Researcher: The target is a YheU family protein from Pseudobdellovibrionaceae: MNEEVKPPVEIPQEDLSADAIEGIIEAFILREGTDYGSVEVSLSAKKEQIRKQLARKDIKIVFDFASESVTLMTKAEWQKLQRLSQT

The starting antibody Fv, numbered sequentially along each chain, is: VH: EVQLVESGGGLVQPGGSLRLSCVASGLNINDHRTSWVRQAPGKGLEWVSAILGIVDYTYYSDSVKGRFTISRDSSMNTLYLQMDSLRVEDTAVYFCARGQNIFSPGANFRSYGLDYWGQGTLVTVSS VL: QSVVTQPPSVSAAPGQKVTISCSGGSFDFDKDSVSWYQQLPGTAPKLLIYDNNKRPSGIPDRFSGSKSGTSATLDITGLQTGDEADYYCGTYDSSRQRGVFGGGTKLTVL

Predicted starting complex, target first:
């Protein structure tokens, strides 16, 4: 048995390129949205809001081994997840 | 342009060790799943190991697990393969290869296209 | 045991079509993606197809891929003498967390 599920890890945004951060933001919005082609202005506004949240440290960039993906979560969500993974 | 350049191959005795390097340019290895793939003379491709960029999570084939260690150095933009307890069957050309950008939209772990390859470095394990 | 099988060789004349199959092993699971690689003699492999049927930029549409059930195929139409190479399928077996390649297929253009 060589499978092992690791707890999620935070990726420090300071260690990422601007292009990587943009890709993460776009991936996150695509997973949430439905009308991308008809509402381009609101997509730009969503991206800018997420950039501001990252700059304020209100959200964290997290890699989740269970889903094998990079996502964004609030500071509170991350802290809750850390407490659960340490039990 | 994207380039991957392997080095560190050579002749070594069974039981010996080598460290391979793969210097990347035109890409940030922290952003990609990167892999080592080997090809024994006259044989097909065999996947050896991978690392998930900045996440620093590593994967190994059963044939090398416990003997080989993949790692990265972000400051040098370099991927390494430390090969210990080498055997004759480890004789091969070793390629490094770039996989998906783990941060791109639609990225998922199940997508496994190695889109850039180095030219390879030869490792010969012989008495 | 994950075994991925390809025919050892295929051949056809210039201008014709060949199909190379890839079956078994790790992509018996419907969720795993298949990629295809061309390796010209003395060179590193080159990606032709990823995610079962997608072409990277610069790969002509005479190369196409598909996956159904436990097998995948690479179709090459309008064969050219420069297509003579070894072709590999590859996948990442997510359940075993490892990469797998098929044994390779030598394409001869007669």
């Amino acid at each position: 048995m060589n499978e092992e599920v690791k707890p999620p890890v935070e990726i420090p945004q300071e260690d990422l390129s601007a292009d990587a951060i943009e890709g993460i933001i776009e991936a996150f919005i695509l997973r949430e949205g439905t009308d991308y082609g008809s509402v381009e202005v609101s997509l730009s506004a969503k991206k800018e809001q997420i950039r501001k949240q990252l700059a304020r440290k209100d959200i964290k960039i997290v890699f989740d081994f269970a889903s094998e993906s990079v996502t964004l979560m609030t500071k509170a969500e991350w802290q809750k997840l850390q407490r659960l993974s340490q039990t | 342009e994207v380039q991957l350049v392997e080095s560190g191959g050579g002749l070594v005795q069974p039981g010996g060790s080598l460290r391979l390097s793969c210097v990347a340019s035109g890409l940030n290895i922290n952003d990609h799943r990167t892999s080592w793939v080997r090809q024994a003379p006259g044989k097909g491709l065999e996947w050896v190991s991978a690392i998930l960029g900045i996440v620093d999570y590593t994967y190994y084939s059963d044939s090398v697990k416990g003997r080989f260690t993949i790692s990265r150095d972000s400051s040098m933009n370099t991927l390494y393969l430390q090969m210990d307890s080498l055997r004759v069957e480890d004789t091969a050309v070793y390629f490094c290869a770039r996989g998906q950008n783990i941060f791109s939209p639609g990225a998922n772990f199940r997508s496994y296209g190695l889109d850039y390859w180095g030219q390879g470095t030869l490792v010969t394990v012989s008495s | 045991q994950s075994v991925v099988t390809q025919p050892p060789s295929v051949s056809a004349a210039p201008g014709q079509k060949v199909t190379i199959s890839c079956s078994g092993g790790s992509f018996d699971f419907d969720k795993d993606s298949v990629s295809w690689y061309q390796q010209l003699p003395g060179t590193a492999p080159k990606l032709l197809i990823y995610d079962n049927n997608k072409r990277p930029s610069g790969i002509p549409d005479r190369f196409s891929g598909s996956k159904s059930g436990t097998s995948a195929t690479l179709d090459i139409t309008g064969l050219q003498t420069g297509d003579e190479a070894d072709y590999y399928c590859g996948t990442y077996d997510s359940s075993r967390q490892r990469g797998v390649f098929g044994g390779g297929t030598k394409l001869t253009v007669l």

Modeller: All structures and binding changes here are computed, and none is confirmed by measurement.

Researcher: What happens with VH Y57→G and VL Q97→R?

Modeller: The starting design has no reliable pose, so the old contacts are unknown. This mutant ranks better and becomes the running best. VL R97 hydrogen-bonds to the backbone of target F65 and A66 and forms a salt bridge with E68, while VH G57 only grazes target F65. The charge pairing may anchor the binder, though neither substitution is isolated.

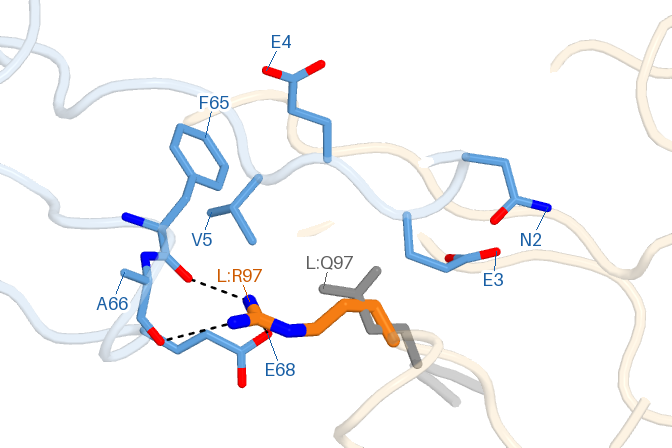
VL Q97→R near target F65, A66 and E68, with the old side chain gray, the new one orange and target residues blue. Each close-up shows one of several predicted models, with close polar atoms joined by dashes; a bond that most other predictions lack is treated as absent in the text.

Researcher: What about VH D31→G with VH F109→Y?

Modeller: VH D31, in CDR-H1, brushes target S17 and A20, and VH F109, in CDR-H3, rests against target E68. The pair is disfavored by the calculation. No dependable pose emerges, so contacts cannot explain why.

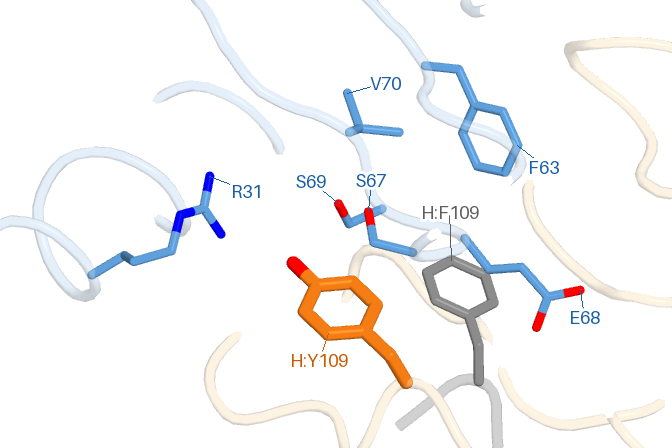
VH F109→Y, overlaid on the earlier pose, near target F63, S67 and E68.

Researcher: And VH I54→V with VH F103→I?

Modeller: VH I54, in CDR-H2, contacts target D15, while VH F103 lies against target I11, L16, A20, I24 and V70. The mutant comes out behind in the prediction and cannot be placed reliably. Both side chains shrink, which may cost nonpolar contact in this version of the loops.

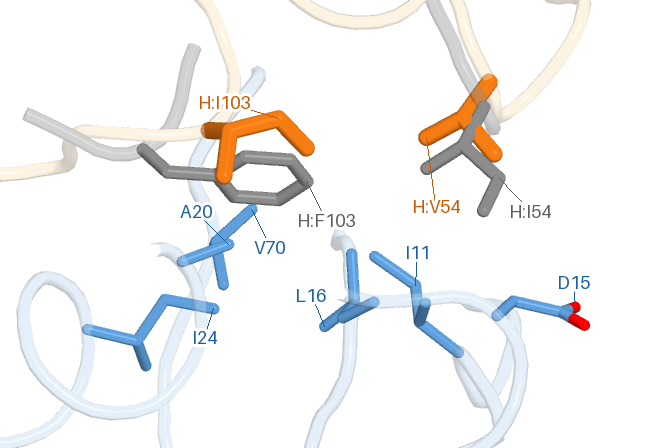
VH F103→I and VH I54→V with target I11, D15, L16, A20, I24 and V70.

Researcher: What does VL S95→Y do?

Modeller: VL S95, in CDR-L3, just reaches target E3. The ranking is essentially unchanged, so serine stays. The tyrosine finds no lasting partner, suggesting this position lies outside the main interface.

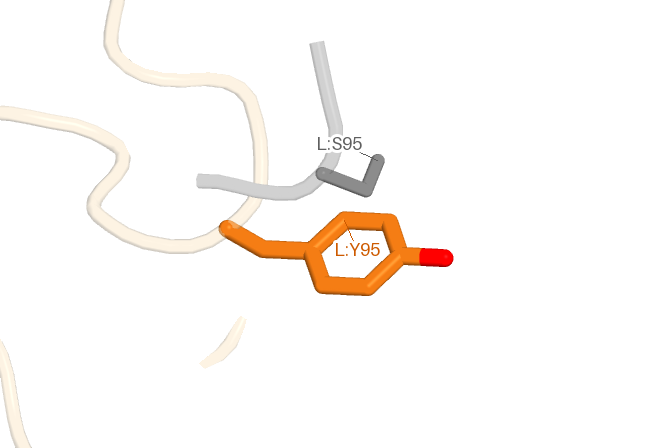
VL S95→Y, with no target residue near enough to draw.

Researcher: How does VH L52→I fare?

Modeller: VH L52, in CDR-H2, sits against target F63 and F65. The substitution is predicted to boost binding and joins the running best. VH I52 keeps only target F63, but VH I54 gains target I11, and VL R97 settles against target A66. Isoleucine branches closer to the backbone, which may help seat the surrounding residues.

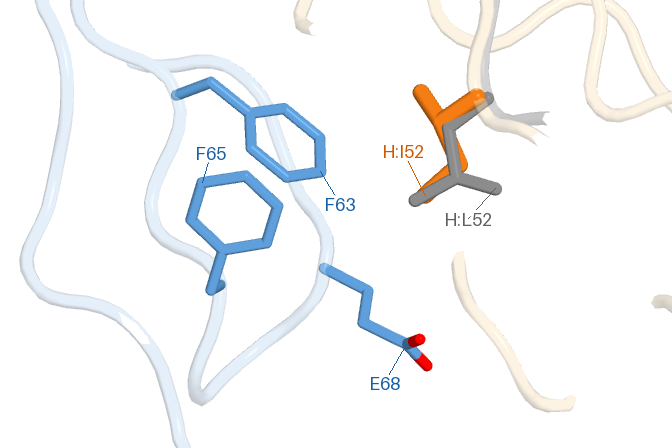
VH L52→I beside target F63, F65 and E68.

Researcher: What about VH I102→V with VL R97→T?

Modeller: VH I102 skims target F63 and V70. VL R97 bonds to the backbone of target F65 and A66 and pairs with E68. This mutant ranks worse. VH V102 contacts target F63, VL T97 hydrogen-bonds to target E3 instead, and VH Y59 loses its hydrogen bond to target E68. Short, neutral threonine probably cannot sustain that network, although the valine may contribute too.

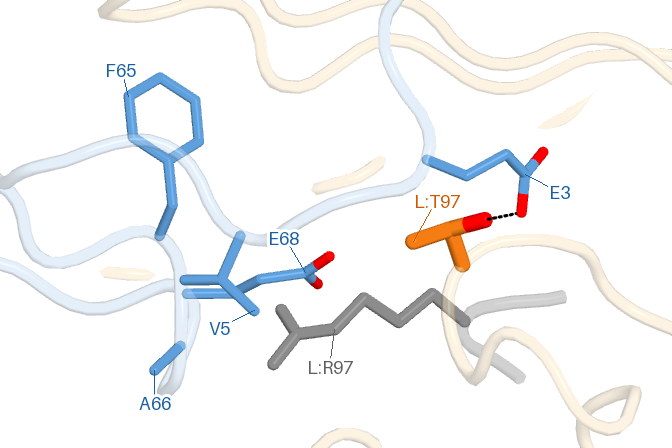
VL R97→T with target E3, F65, A66 and E68.

Researcher: And VH V55→M plus VH F109→D?

Modeller: VH V55 nestles among target V9, I11, F63 and F65, and VH F109 leans on target E68. The calculation strongly disfavors the pair, giving no trustworthy pose. Methionine may crowd the hydrophobic patch, or aspartate may repel the target's glutamate.

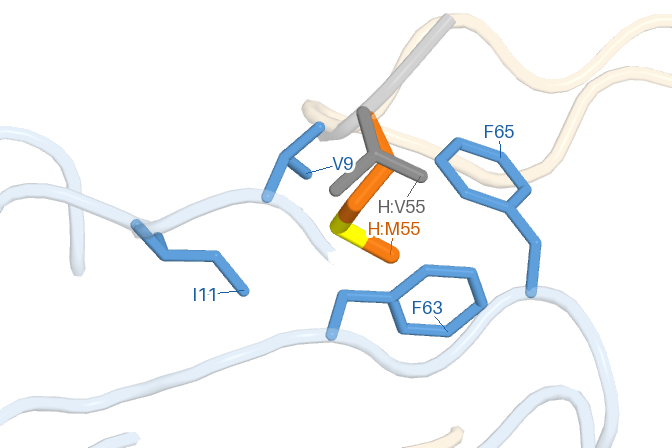
VH V55→M among target V9, I11, F63 and F65.

Researcher: What happens with G53→P, I54→V, G57→Y and F103→I, all in VH?

Modeller: VH G53 has no stable contact, VH I54 touches target I11 and L16, and VH G57 grazes target F65. VH F103 covers target L16, A20, I24 and V70. The combination comes out ahead in the prediction, and all four carry forward.

In a shifted pose, VH Y57 meets target N2, F63, F65 and E68, VH V54 keeps target I11, and VH I103 touches target G23. VH N28 and N30 gain hydrogen bonds to the backbone of target D15, and VH D31 to that of target S17. Packing is lost between VH P105 and target E26, and between VL R97 and target A66. VH P53 makes no steady contact but may stiffen CDR-H2. The substitutions at VH 54 and 103 rank worse as a pair in the earlier design, so context appears to matter.

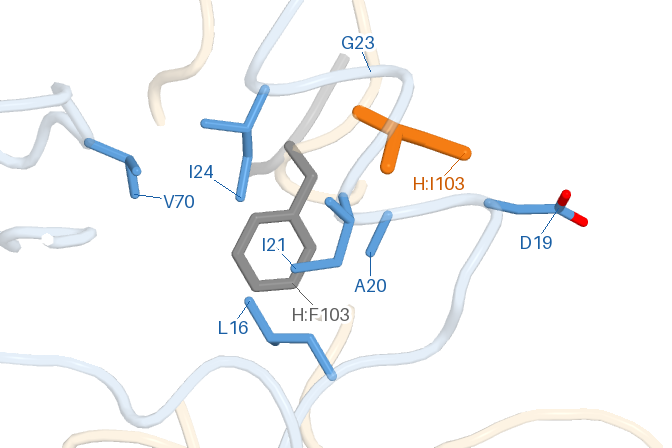
VH F103→I near target L16, A20, G23, I24 and V70.

Researcher: How about VL R96→W with VL R97→T?

Modeller: VL R96 has no consistent partner, whereas VL R97 bonds to the backbone of target F65 and A66 and lies along E68. The mutant ranks far worse and has no reliable pose. Losing those backbone bonds is a plausible cause, though the bulky tryptophan could also disturb the loop.

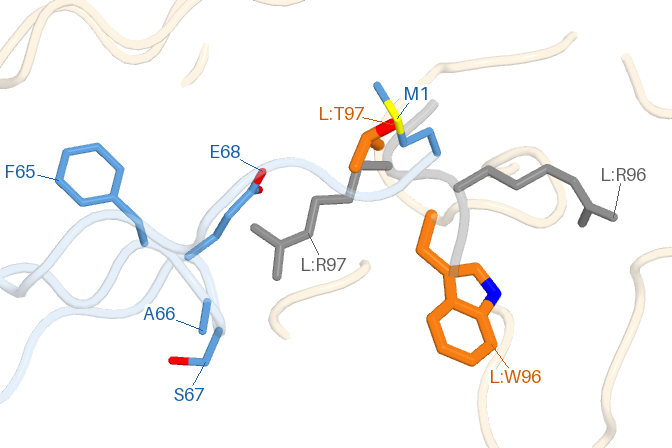
VL R96→W and VL R97→T near target F65, A66, S67 and E68.

Researcher: What does VH A107→S change?

Modeller: VH A107, in CDR-H3, lightly touches target A27. The prediction comes out about level, and alanine is kept. Serine holds no steady contact, so its hydroxyl apparently adds little.

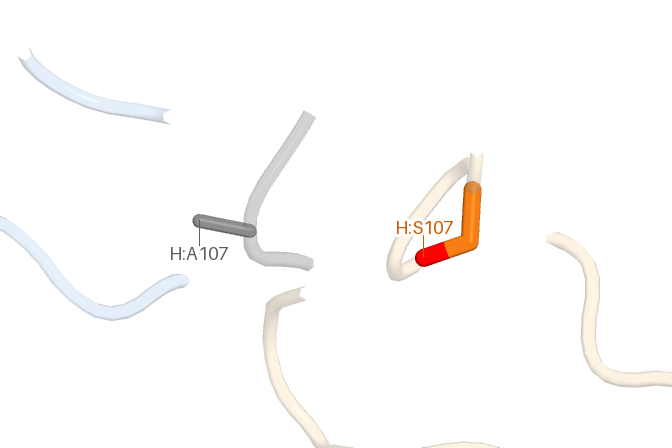
VH A107→S, with the old binder overlaid on the new pose and no target residue close enough to show.

Researcher: And VH N28→T with VH F109→D?

Modeller: VH N28 hydrogen-bonds to the backbone of target D15, and VH F109 now only brushes target E68. Together the substitutions are predicted to diminish binding. Neither new residue keeps a contact, although VH R33 gains a bond to the backbone of target E68. The missing amide bond or the added negative charge could be responsible.

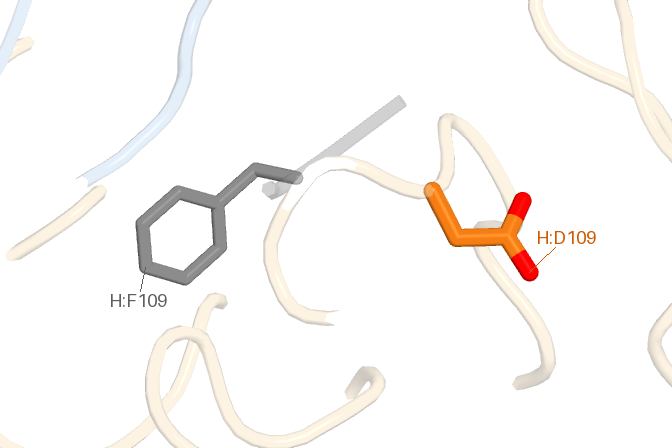
VH F109→D, with the old binder superimposed on the new pose and no target residue within drawing range.

Researcher: What about VH N28→R, VH V55→I, VH G106→W and VL R97→W?

Modeller: VH N28 bonds to target D15, VH V55 contacts target I11, F63 and F65, and VH G106 has no regular partner. VL R97 engages target F65, A66 and E68. This mutant comes out far behind in the prediction.

VH R28 preserves the backbone bond, VH I55 adds target V9, and VH W106 finds no steady contact. VL W97 lies on target F63 and F65 without the arginine's hydrogen bonds. As the pose moves, VH Y57 gains target K6 and VH I103 gains target L16, but VH D31 loses target S17 and A20. The new contacts seemingly cannot replace the lost polar anchors.

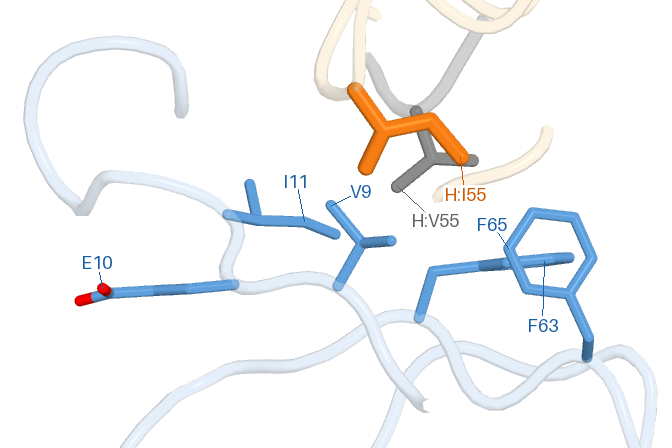
VH V55→I with target V9, I11, F63 and F65.

Researcher: How do VH I102→Y and VH Y112→L fare?

Modeller: Both are in CDR-H3, where VH I102 touches target V70 and VH Y112 has no persistent contact. The pair is favored by the calculation and enters the running best. VH Y102 spans target A20, I24 and V70, VH L112 has no steady partner, and VH Y57 loses target E68. The larger ring plausibly bridges the target's helix and strand, though an indirect effect of the leucine remains possible.

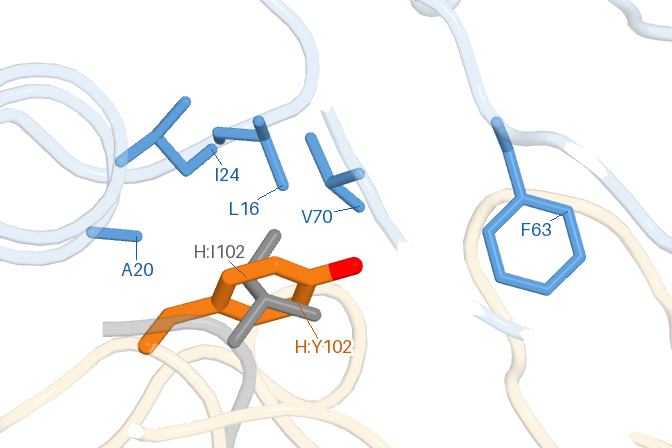
VH I102→Y near target A20, I24, F63 and V70.

Researcher: And VH N30→K, VH Y57→I, VH F109→V and VL R98→L?

Modeller: VH N30 bonds to the backbone of target D15, VH Y57 covers target F63 and F65, and VH F109 contacts target F63. VL R98 has no fixed partner. The set is predicted to diminish binding greatly.

VH K30 and I57 retain their predecessors' partners, VH V109 grazes target E68, and VL L98 reaches target M1. The pose shifts, adding contacts through VH Y102 and P105, but VH N28 loses target D15, VH D31 loses target A20, and VH V55 loses target F65. Removing two aromatic rings may unsettle the fit, but no single substitution can be blamed.

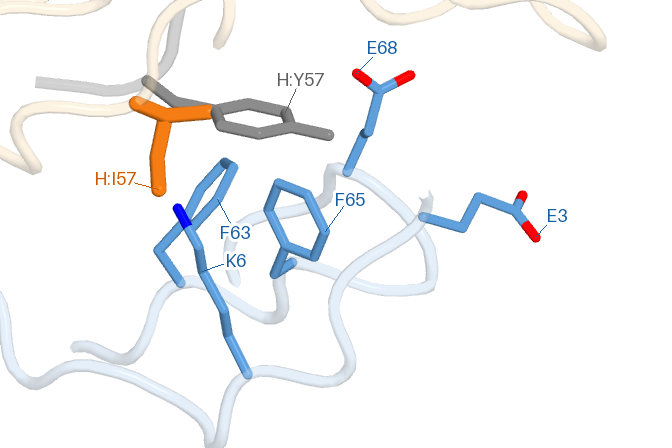
VH Y57→I beside target F63, F65 and E68.

Researcher: What happens with VH D31→Y?

Modeller: VH D31 hydrogen-bonds to both the backbone and side chain of target S17 and rests on A20. The mutant ranks far worse. VH Y31 contacts target I11 in an altered pose. Despite new CDR-H3 contacts, VH N28 and N30 lose their bonds to target D15, and VH V54 loses target I11. The bulky ring probably cannot reproduce the compact hydrogen bonding that positions CDR-H1.

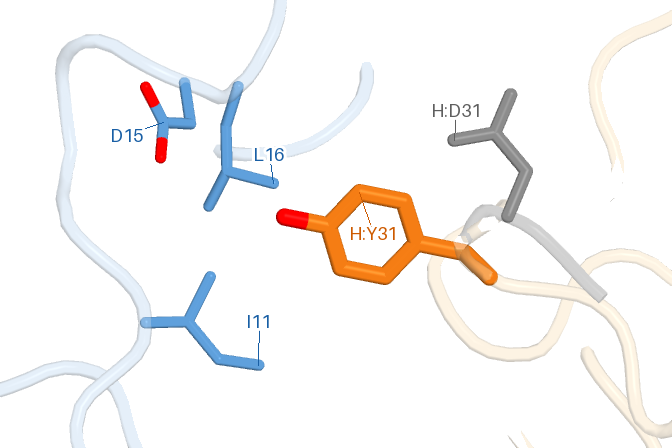
VH D31→Y near target I11, D15 and L16, with the old binder overlaid on the new pose.

Researcher: Which design is best overall?

Modeller: It carries VH L52→I, G53→P, I54→V, I102→Y, F103→I and Y112→L, plus VL Q97→R, with VH Y57 restored. It ranks far better than the start, and its interface is predicted with confidence.

Its sequence is: VH: EVQLVESGGGLVQPGGSLRLSCVASGLNINDHRTSWVRQAPGKGLEWVSAIIPVVDYTYYSDSVKGRFTISRDSSMNTLYLQMDSLRVEDTAVYFCARGQNYISPGANFRSLGLDYWGQGTLVTVSS VL: QSVVTQPPSVSAAPGQKVTISCSGGSFDFDKDSVSWYQQLPGTAPKLLIYDNNKRPSGIPDRFSGSKSGTSATLDITGLQTGDEADYYCGTYDSSRRRGVFGGGTKLTVL

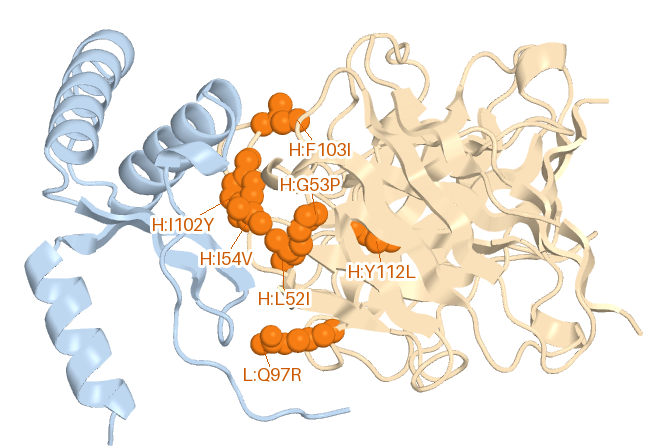
The whole final complex, with the target pale blue, the binder pale orange and side chains that differ from the start as orange spheres.

Researcher: What does this target want from a binder?

Modeller: The predictions favor hydrophobic contact flanked by polar anchors. Branched aliphatic residues at VH 52, 54 and 55, with aromatics at VH 57 and 109, cover target V9, I11, F63 and F65. Tyrosine at VH 102 extends that coverage to target A20, I24 and V70.

One anchor is target E68, met by positive charges from VH R33, VH R110 and VL R97 and by hydrogen bonds from VH Y59 and VL Y92. VL R97 also holds the neighboring target backbone. The other is target D15 and S17, which suit the compact hydrogen-bonding side chains of VH N28, N30 and D31.

The clearest thing to avoid is a bulky ring at VH 31. The predictions also disfavor every mutant that replaces VL R97, VH V55 or VH F109, although those substitutions always come with others, leaving their individual costs uncertain.